# Mutations in an antibody Fv against the DNA polymerase III chi subunit

Target, the chi subunit of DNA polymerase III: MSQALFYVLEPTSPAATTDGQLKFVCQLAHYYYSQNARVYVLAQDKEQALLIDEALWQYDVSEFTPHNLVGEGPKSGSPIEIGWGTLRSSGRRHVLINLAQEVASFAVSFAQVVDFVPCEEKSKQQARERYKIYRNAGRAMQTEILK

Starting Fv: VH: EVQLQESGPSLVKPSQTLSLTCSVTGDSVTSRYWSWIRKFPGNKLEYMGYISISGSTLYHPSLKSRISITRDTSKNQHYLQLSSVTTEDTATYYCANILLGYWGEGTLVTVSA VL: DIVLTQSPATLSVTPGDSVSLSCRASQSVYIRLHWYQQKSHESPRLLIKYADVLLSGIPSRFSGSGSGTDFTLSINSVETEDFGMYFCQQRYEWLLTFGGGTKLEIK

Predicted complex (target, then binder):
Amino acid sequence: MSQALFYVLEPTSPAATTDGQLKFVCQLAHYYYSQNARVYVLAQDKEQALLIDEALWQYDVSEFTPHNLVGEGPKSGSPIEIGWGTLRSSGRRHVLINLAQEVASFAVSFAQVVDFVPCEEKSKQQARERYKIYRNAGRAMQTEILK
Amino acid sequence: EVQLQESGPSLVKPSQTLSLTCSVTGDSVTSRYWSWIRKFPGNKLEYMGYISISGSTLYHPSLKSRISITRDTSKNQHYLQLSSVTTEDTATYYCANILLGYWGEGTLVTVSA
Amino acid sequence: DIVLTQSPATLSVTPGDSVSLSCRASQSVYIRLHWYQQKSHESPRLLIKYADVLLSGIPSRFSGSGSGTDFTLSINSVETEDFGMYFCQQRYEWLLTFGGGTKLEIK
């Protein structure tokens, strides 16, 4: 039942730009939230996490998609939580949206992992290593191309 | 580069409706939320409300009965209307996207008989 | 409403002085506290977001600190272009509120 979904970003895709990636991540987080999933968005660093936090307000259709930064909210957190680096979500969650370079040690606890293959070659190689890790952990692998 | 420019009358009589236009260049008016903020004499800033990407609005509770924020996608503009104004509505009015730090130049509106 | 109280109301300083501006929130806003500068006849300019993240293009003499209810904007060695109004602003909830401002003026 554990799954990993990779979005492969084409260079001409709107999602290949900084703003486009933020918008797409927000759309994904909102989608899973609307399916009654609890979401953890894991950024590479605090700067990226804060950009995602801003973008959830900016690009969200409803303006108030419930979200918090890790360490901010009550014990169980909001349905969407944003963290960075090695920080763990507050409580158990269904979906990990990964923007970090390396697979987090706690990724195993998520039934669904969503990840990305960026355009830049070094980042593509890092994504291949993450793919192997998810596959070796026994996840059902899925790939979608974003044009 | 996103640019915002307010326009409208600088003098409005009490009991009339204040109407301002924000012209957006460098982005679509439907691709971001847009806010109105006013600065009173004495440097007090008040967040008035916003229009979201979907066209939904939220307004400051003290203004809810008098305020309307709308948009026109064909002109790439959004608008502020504030009805039944008094001299206490005299302020500099800004359109903005506060999160990204995009502010118009501001327009002073004086409410006076 | 989340009330932001800024102190002092006015700071009179000589260029080269180092200063600290205070902002206190009526309830916790975690790190969702931002700082603006507004010079005469200009629009507000965002300096610091999320309490301590300096925006690109803002001089490194500006810094921010704090979390929860107590926040500080610091200017190390004030320059003549720094005189003006400084506002704190919270985005913990949708109804954004601003502090009353601190006027930084030349002594």

Numbering is sequential along each chain. H: and L: mark the binder's heavy and light chains, and target residues have no prefix.

The site comprised a helix bearing D53, E54, W57, Q58 and Y59, the D60–F64 loop, and the L69–E72 segment. Initially, H:Y33 and H:L99 lay against W57 and Q58, while L:R32 formed salt bridges with D53 and E72, and L:K49 with E54.

All structures and outcomes were computed predictions, not laboratory measurements. Each variant was built on and compared with the working design, initially the starting Fv, and its mutations were kept only where stated.

## H:L100I + L:Y30F + L:I31D

Predicted affinity was far lower, and the variant could not be placed reliably. L:Y30 had hydrogen-bonded to the V70 backbone, L:I31 had touched L69, and H:L100 had grazed Q58. Removing a hydroxyl or putting charge beside hydrophobic L69 may have contributed.

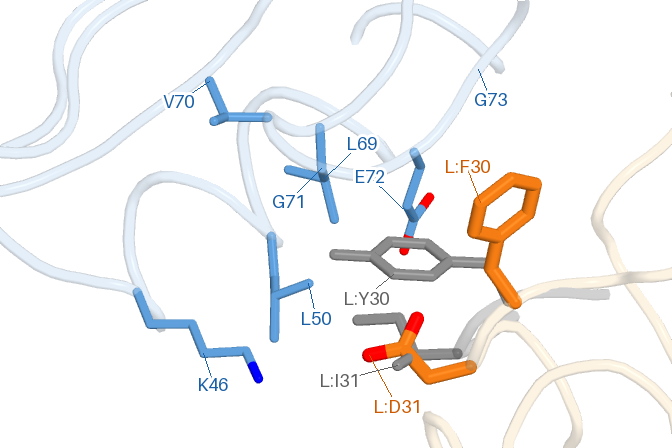
L:Y30F and L:I31D near L69, V70 and E72, with old side chains gray, new ones orange and target residues blue. Each close-up shows one of several predicted models, with close polar atoms joined by dashes; a bond that most other predictions lack is treated as absent in the text.

## H:Y50R + H:I53V + H:S54R

This variant had higher predicted affinity and became the working design. H:R50 replaced marginal tyrosine contacts with a salt bridge to D60, plausibly suiting the acidic loop. H:R54 met V61 more fully than serine had, H:V53 lost the Y59 contact, and the H:Y33 backbone gained a hydrogen bond to Q58.

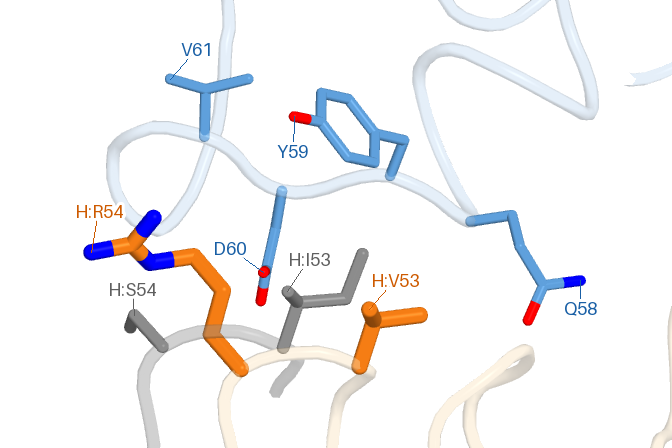
H:I53V and H:S54R beside target residues Q58–V61.

## H:Y33L + H:R54T + L:Y50D

These mutations were expected to hurt greatly, and no dependable binding geometry emerged. They altered residues touching W57, Q58 and V61, and replaced the tyrosine hydrogen-bonded to D53. An aspartate there may have been repelled by D53 and E54.

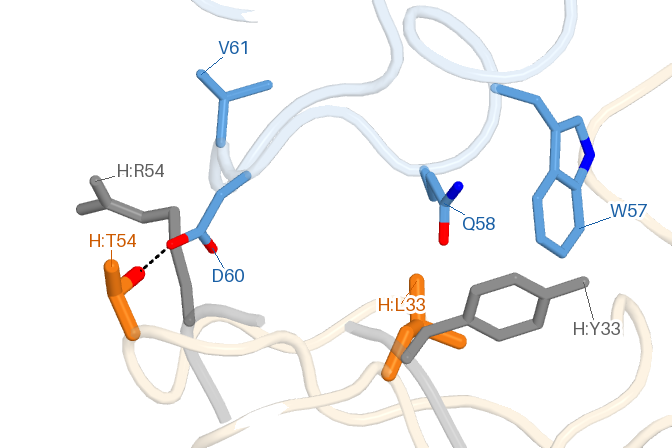
H:Y33L and H:R54T with W57, Q58, D60 and V61.

## H:S56Y + L:D52T + L:Y92N

Predicted affinity fell. H:Y56 reached D60, V61 and S62, where serine had made no lasting contact, but L:T52 lost the salt bridge to K46 and L:N92 a faint E72 contact. Heavy-chain contacts with Q58 also diminished, so the losses apparently outweighed the added aromatic surface.

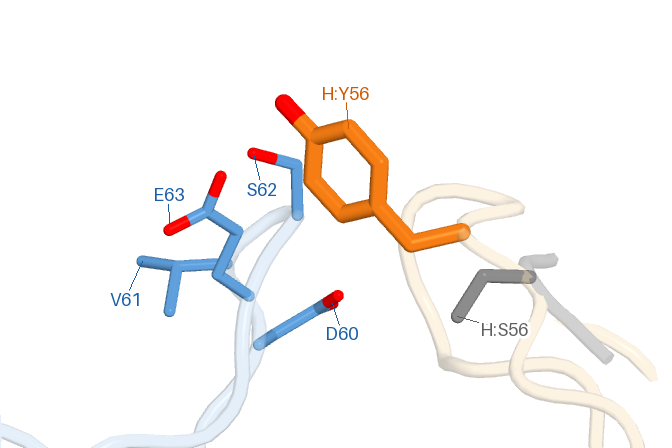
H:S56Y beside target residues D60–E63.

## H:Y33F + H:R50L + L:I31P

The variant had much lower predicted affinity and an uncertain placement. Leucine could not reproduce the H:R50 salt bridge to D60, H:F33 lacked the hydroxyl of the tyrosine beside W57 and Q58, and proline may have distorted CDR-L1 near L69.

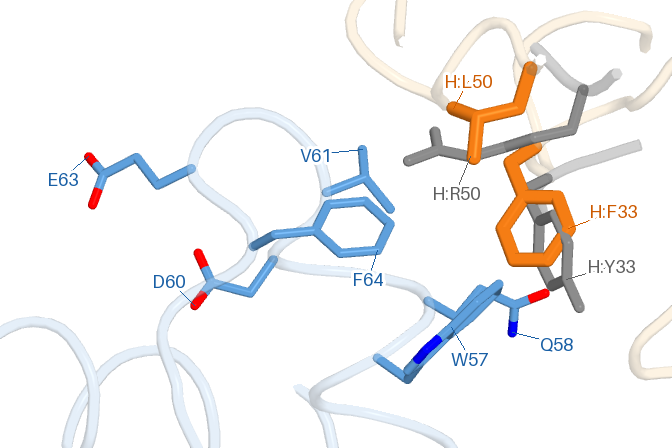
H:Y33F and H:R50L with W57, Q58, D60 and E63.

## H:Y33W + L:R32H + L:Y50R

Predicted affinity dropped sharply, with no trustworthy model of the complex. Mostly neutral histidine was probably a poor substitute for the arginine bridging D53 and E72. The variant also removed the ring against L50 and E54 and added bulk near W57.

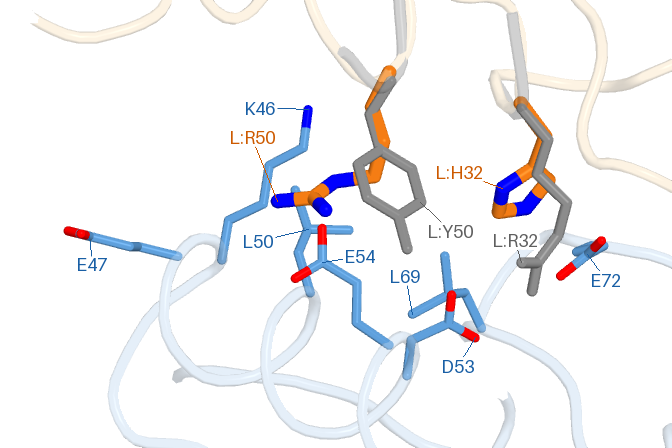
L:R32H and L:Y50R, superimposed on the earlier design's pose, near D53, E54 and E72.

## H:L99G + H:G101S + L:I31L

This combination was expected to hurt. Glycine removed the H:L99 side chain from W57 and Q58, and a new contact between H:I98 and W57 apparently did not compensate. L:L31 only brushed L69, where isoleucine had rested, and H:S101, like the glycine before it, made no stable contact.

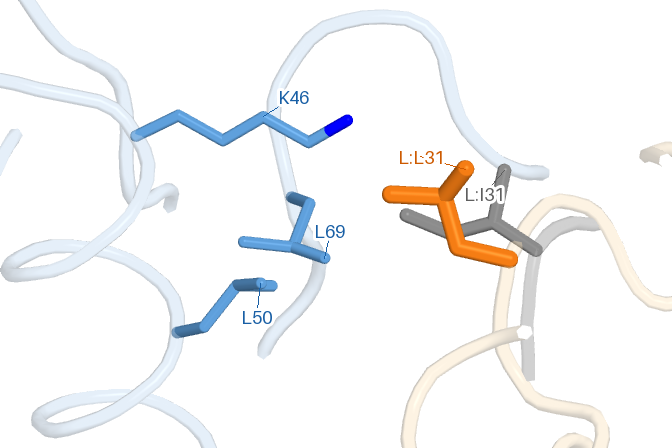
L:I31L with target residues K46, L50 and L69.

## H:Y33V + H:R54S + L:W94P

Predicted affinity was far higher, and all three mutations entered the working design. H:V33 still touched W57 and Q58, with a hydrogen bond joining its backbone to that of Q58. H:S54 added a bond to the V61 backbone, and L:P94 lay against F64, whereas tryptophan had only grazed W57. H:R50 now reached W57 and the E63 backbone. Smaller side chains may have allowed a closer fit, although no mutation was tested alone.

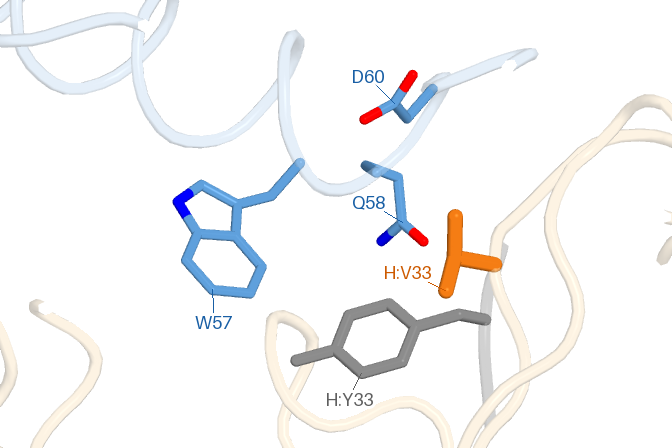
H:Y33V with W57, Q58 and D60.

## H:R50Y + H:V53I + L:P94R

These changes lowered predicted affinity. H:Y50 retained W57 but lost the bond to E63, and H:I53 shifted toward Q58, giving up the backbone bond with D60. L:R94 still touched F64, suggesting that the cost lay mainly in CDR-H2.

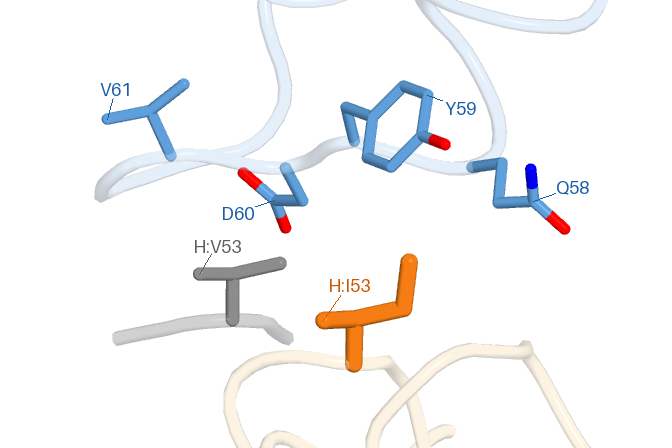
H:V53I beside target residues Q58–V61.

## H:V33D + H:L100Q + L:Y92W

Predicted affinity was lower. H:D33 stayed against W57 and Q58 but lost the backbone bond, and its charge may have been unfavorable near D60. H:Q100 traded a marginal Q58 contact for one with E54, while L:W92 made fuller contact with E72 and G73 than tyrosine had.

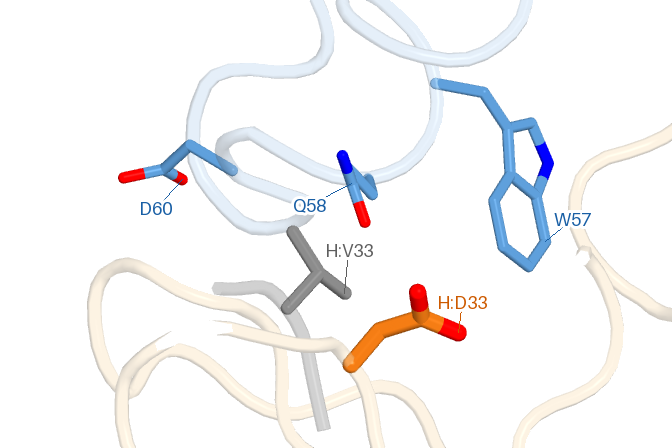
H:V33D with W57, Q58 and D60.

## H:R50V + L:Y30Q + L:L96F

The mutations were expected to hurt substantially. H:V50 touched V61 in place of W57 and E63, and CDR-H1 lost hydrogen bonds to Q58 and Y59. L:Q30 and L:F96 kept their respective contacts with E72 and W57, making arginine removal the likelier cause.

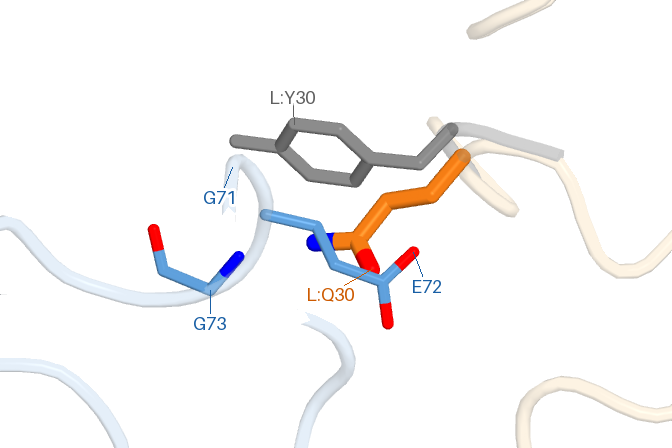
L:Y30Q beside G71, E72 and G73.

## H:V33F + L:R32S + L:P94N

A large fall in predicted affinity followed. Short, neutral L:S32 lost the salt bridges to D53 and E72. H:F33 no longer packed against Q58, and its bulk may have displaced H:R50, which lost W57 and E63. L:N94 still met F64.

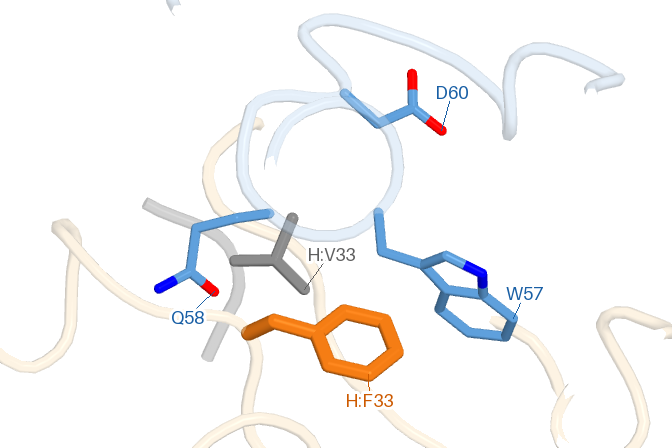
H:V33F with W57, Q58 and D60.

## H:V53M + H:S54I + L:R91W

Predicted affinity declined. The larger CDR-H2 residues bonded to the backbones of Q58 and Y59 instead of D60 and V61, suggesting a shifted, less favorable alignment. L:W91 preserved the arginine's contact with W57.

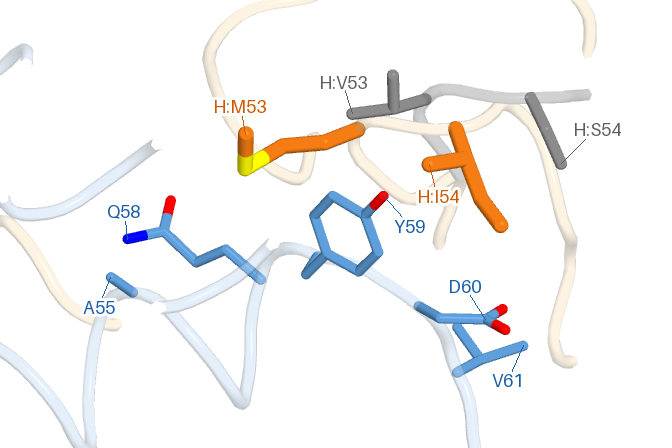
H:V53M and H:S54I beside target residues Q58–V61.

## H:R50L + H:T57A + L:Y92F

This variant's predicted affinity was much lower. H:L50 lay against W57 and V61, but its nonpolar side chain could not bond to E63, and the H:V33 bond with Q58 also disappeared. H:A57 and L:F92 lost only glancing contacts, so they probably mattered less.

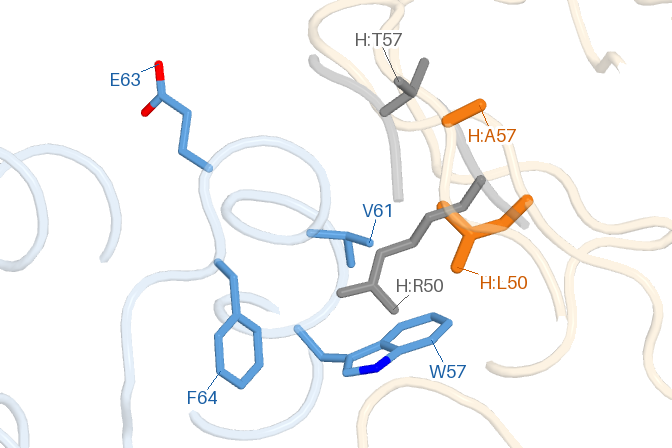
H:R50L and H:T57A with W57, V61, E63 and F64.

## H:L99Y + L:K49T + L:E93R

Together these were expected to hurt severely. H:Y99 kept leucine's contacts with E54 and W57, and L:R93 remained unengaged. L:T49 lost the salt bridge to E54, and L:Y50 also lost contact there, suggesting that the framework lysine had helped secure the helix.

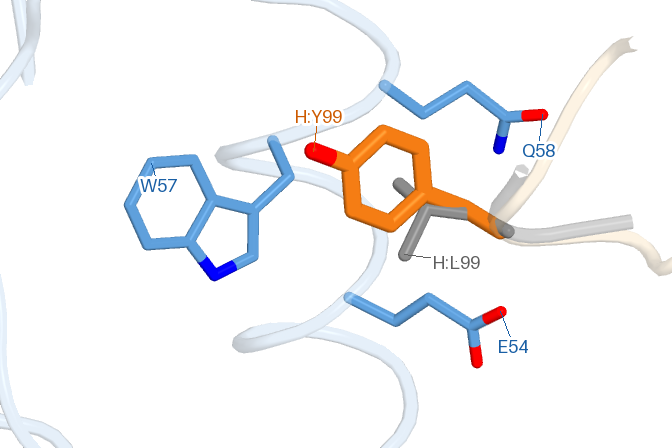
H:L99Y with E54, W57 and Q58.

## H:V33P + H:R50Y + H:V53P

Predicted affinity decreased. The prolines retained some packing but lost the backbone bonds with Q58 and D60, consistent with proline's missing amide hydrogen. H:Y50 merely grazed F64, whereas arginine had engaged W57 and E63.

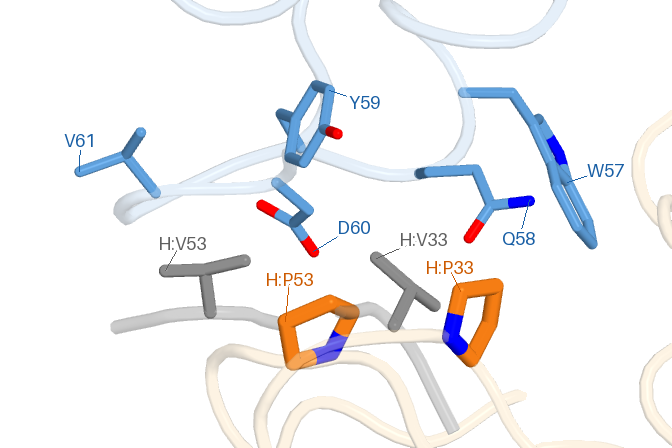
H:V53P and H:V33P beside target residues W57–V61.

## H:G101S + L:V29I + L:Y92K

These mutations were expected to help and were kept. L:K92 formed a salt bridge with E72, where tyrosine had only skimmed G73. Neither H:S101 nor L:I29 made stable target contact, so the charge pair was the likeliest explanation, though indirect effects remained possible.

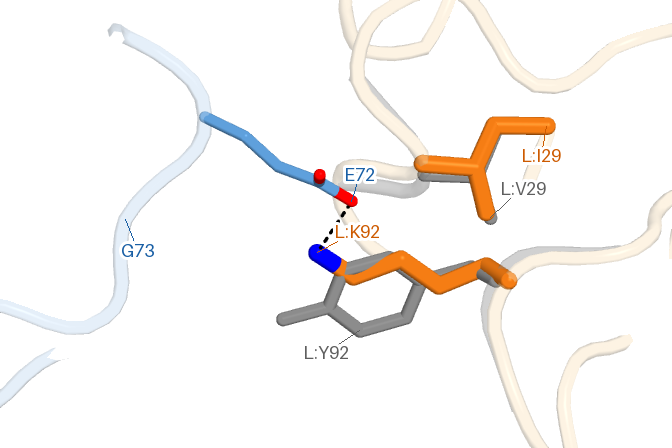
L:Y92K and L:V29I with E72 and G73.

## The final design and what the predictions favored

The best design carried H:Y33V + H:Y50R + H:I53V + H:G101S + L:V29I + L:Y92K + L:W94P, with H:S54 restored. Its interface was modelled confidently, and its predicted affinity was far higher than that of the starting Fv.

Final Fv: VH: EVQLQESGPSLVKPSQTLSLTCSVTGDSVTSRVWSWIRKFPGNKLEYMGRISVSGSTLYHPSLKSRISITRDTSKNQHYLQLSSVTTEDTATYYCANILLSYWGEGTLVTVSA VL: DIVLTQSPATLSVTPGDSVSLSCRASQSIYIRLHWYQQKSHESPRLLIKYADVLLSGIPSRFSGSGSGTDFTLSINSVETEDFGMYFCQQRKEPLLTFGGGTKLEIK

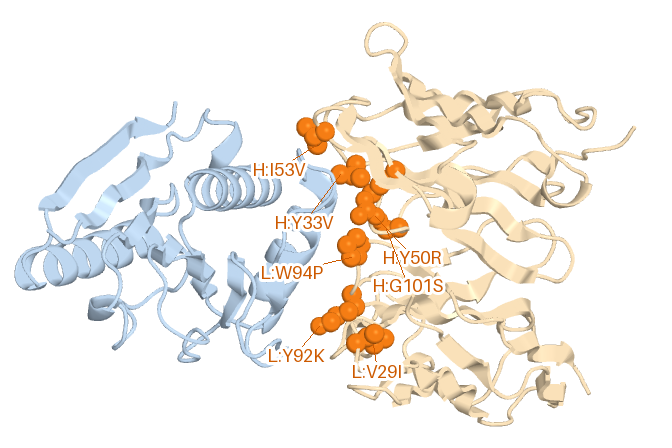
The final complex, with the target pale blue, the binder pale orange and side chains differing from the start as orange spheres.

Because mutations came in groups, individual preferences were inferred. The predictions favored positive light-chain residues facing the target's acids: L:R32 at D53 and E72, L:K49 at E54, and L:K92 at E72. L:Y30 and L:Y50 supplied aromatic packing and hydrogen bonds alongside them, while nonpolar H:I98, H:L99 and L:P94 together covered W57, Q58 and F64.

Along Q58–V61, the predictions favored compact H:V33, H:V53 and H:S54, hydrogen-bonded to the target backbone, with the long H:R50 reaching the E63 backbone. They disfavored variants that replaced this arginine, removed light-chain salt bridges, introduced aspartate near the acidic surface, or exchanged H:V33 or H:V53 for proline or bulkier residues.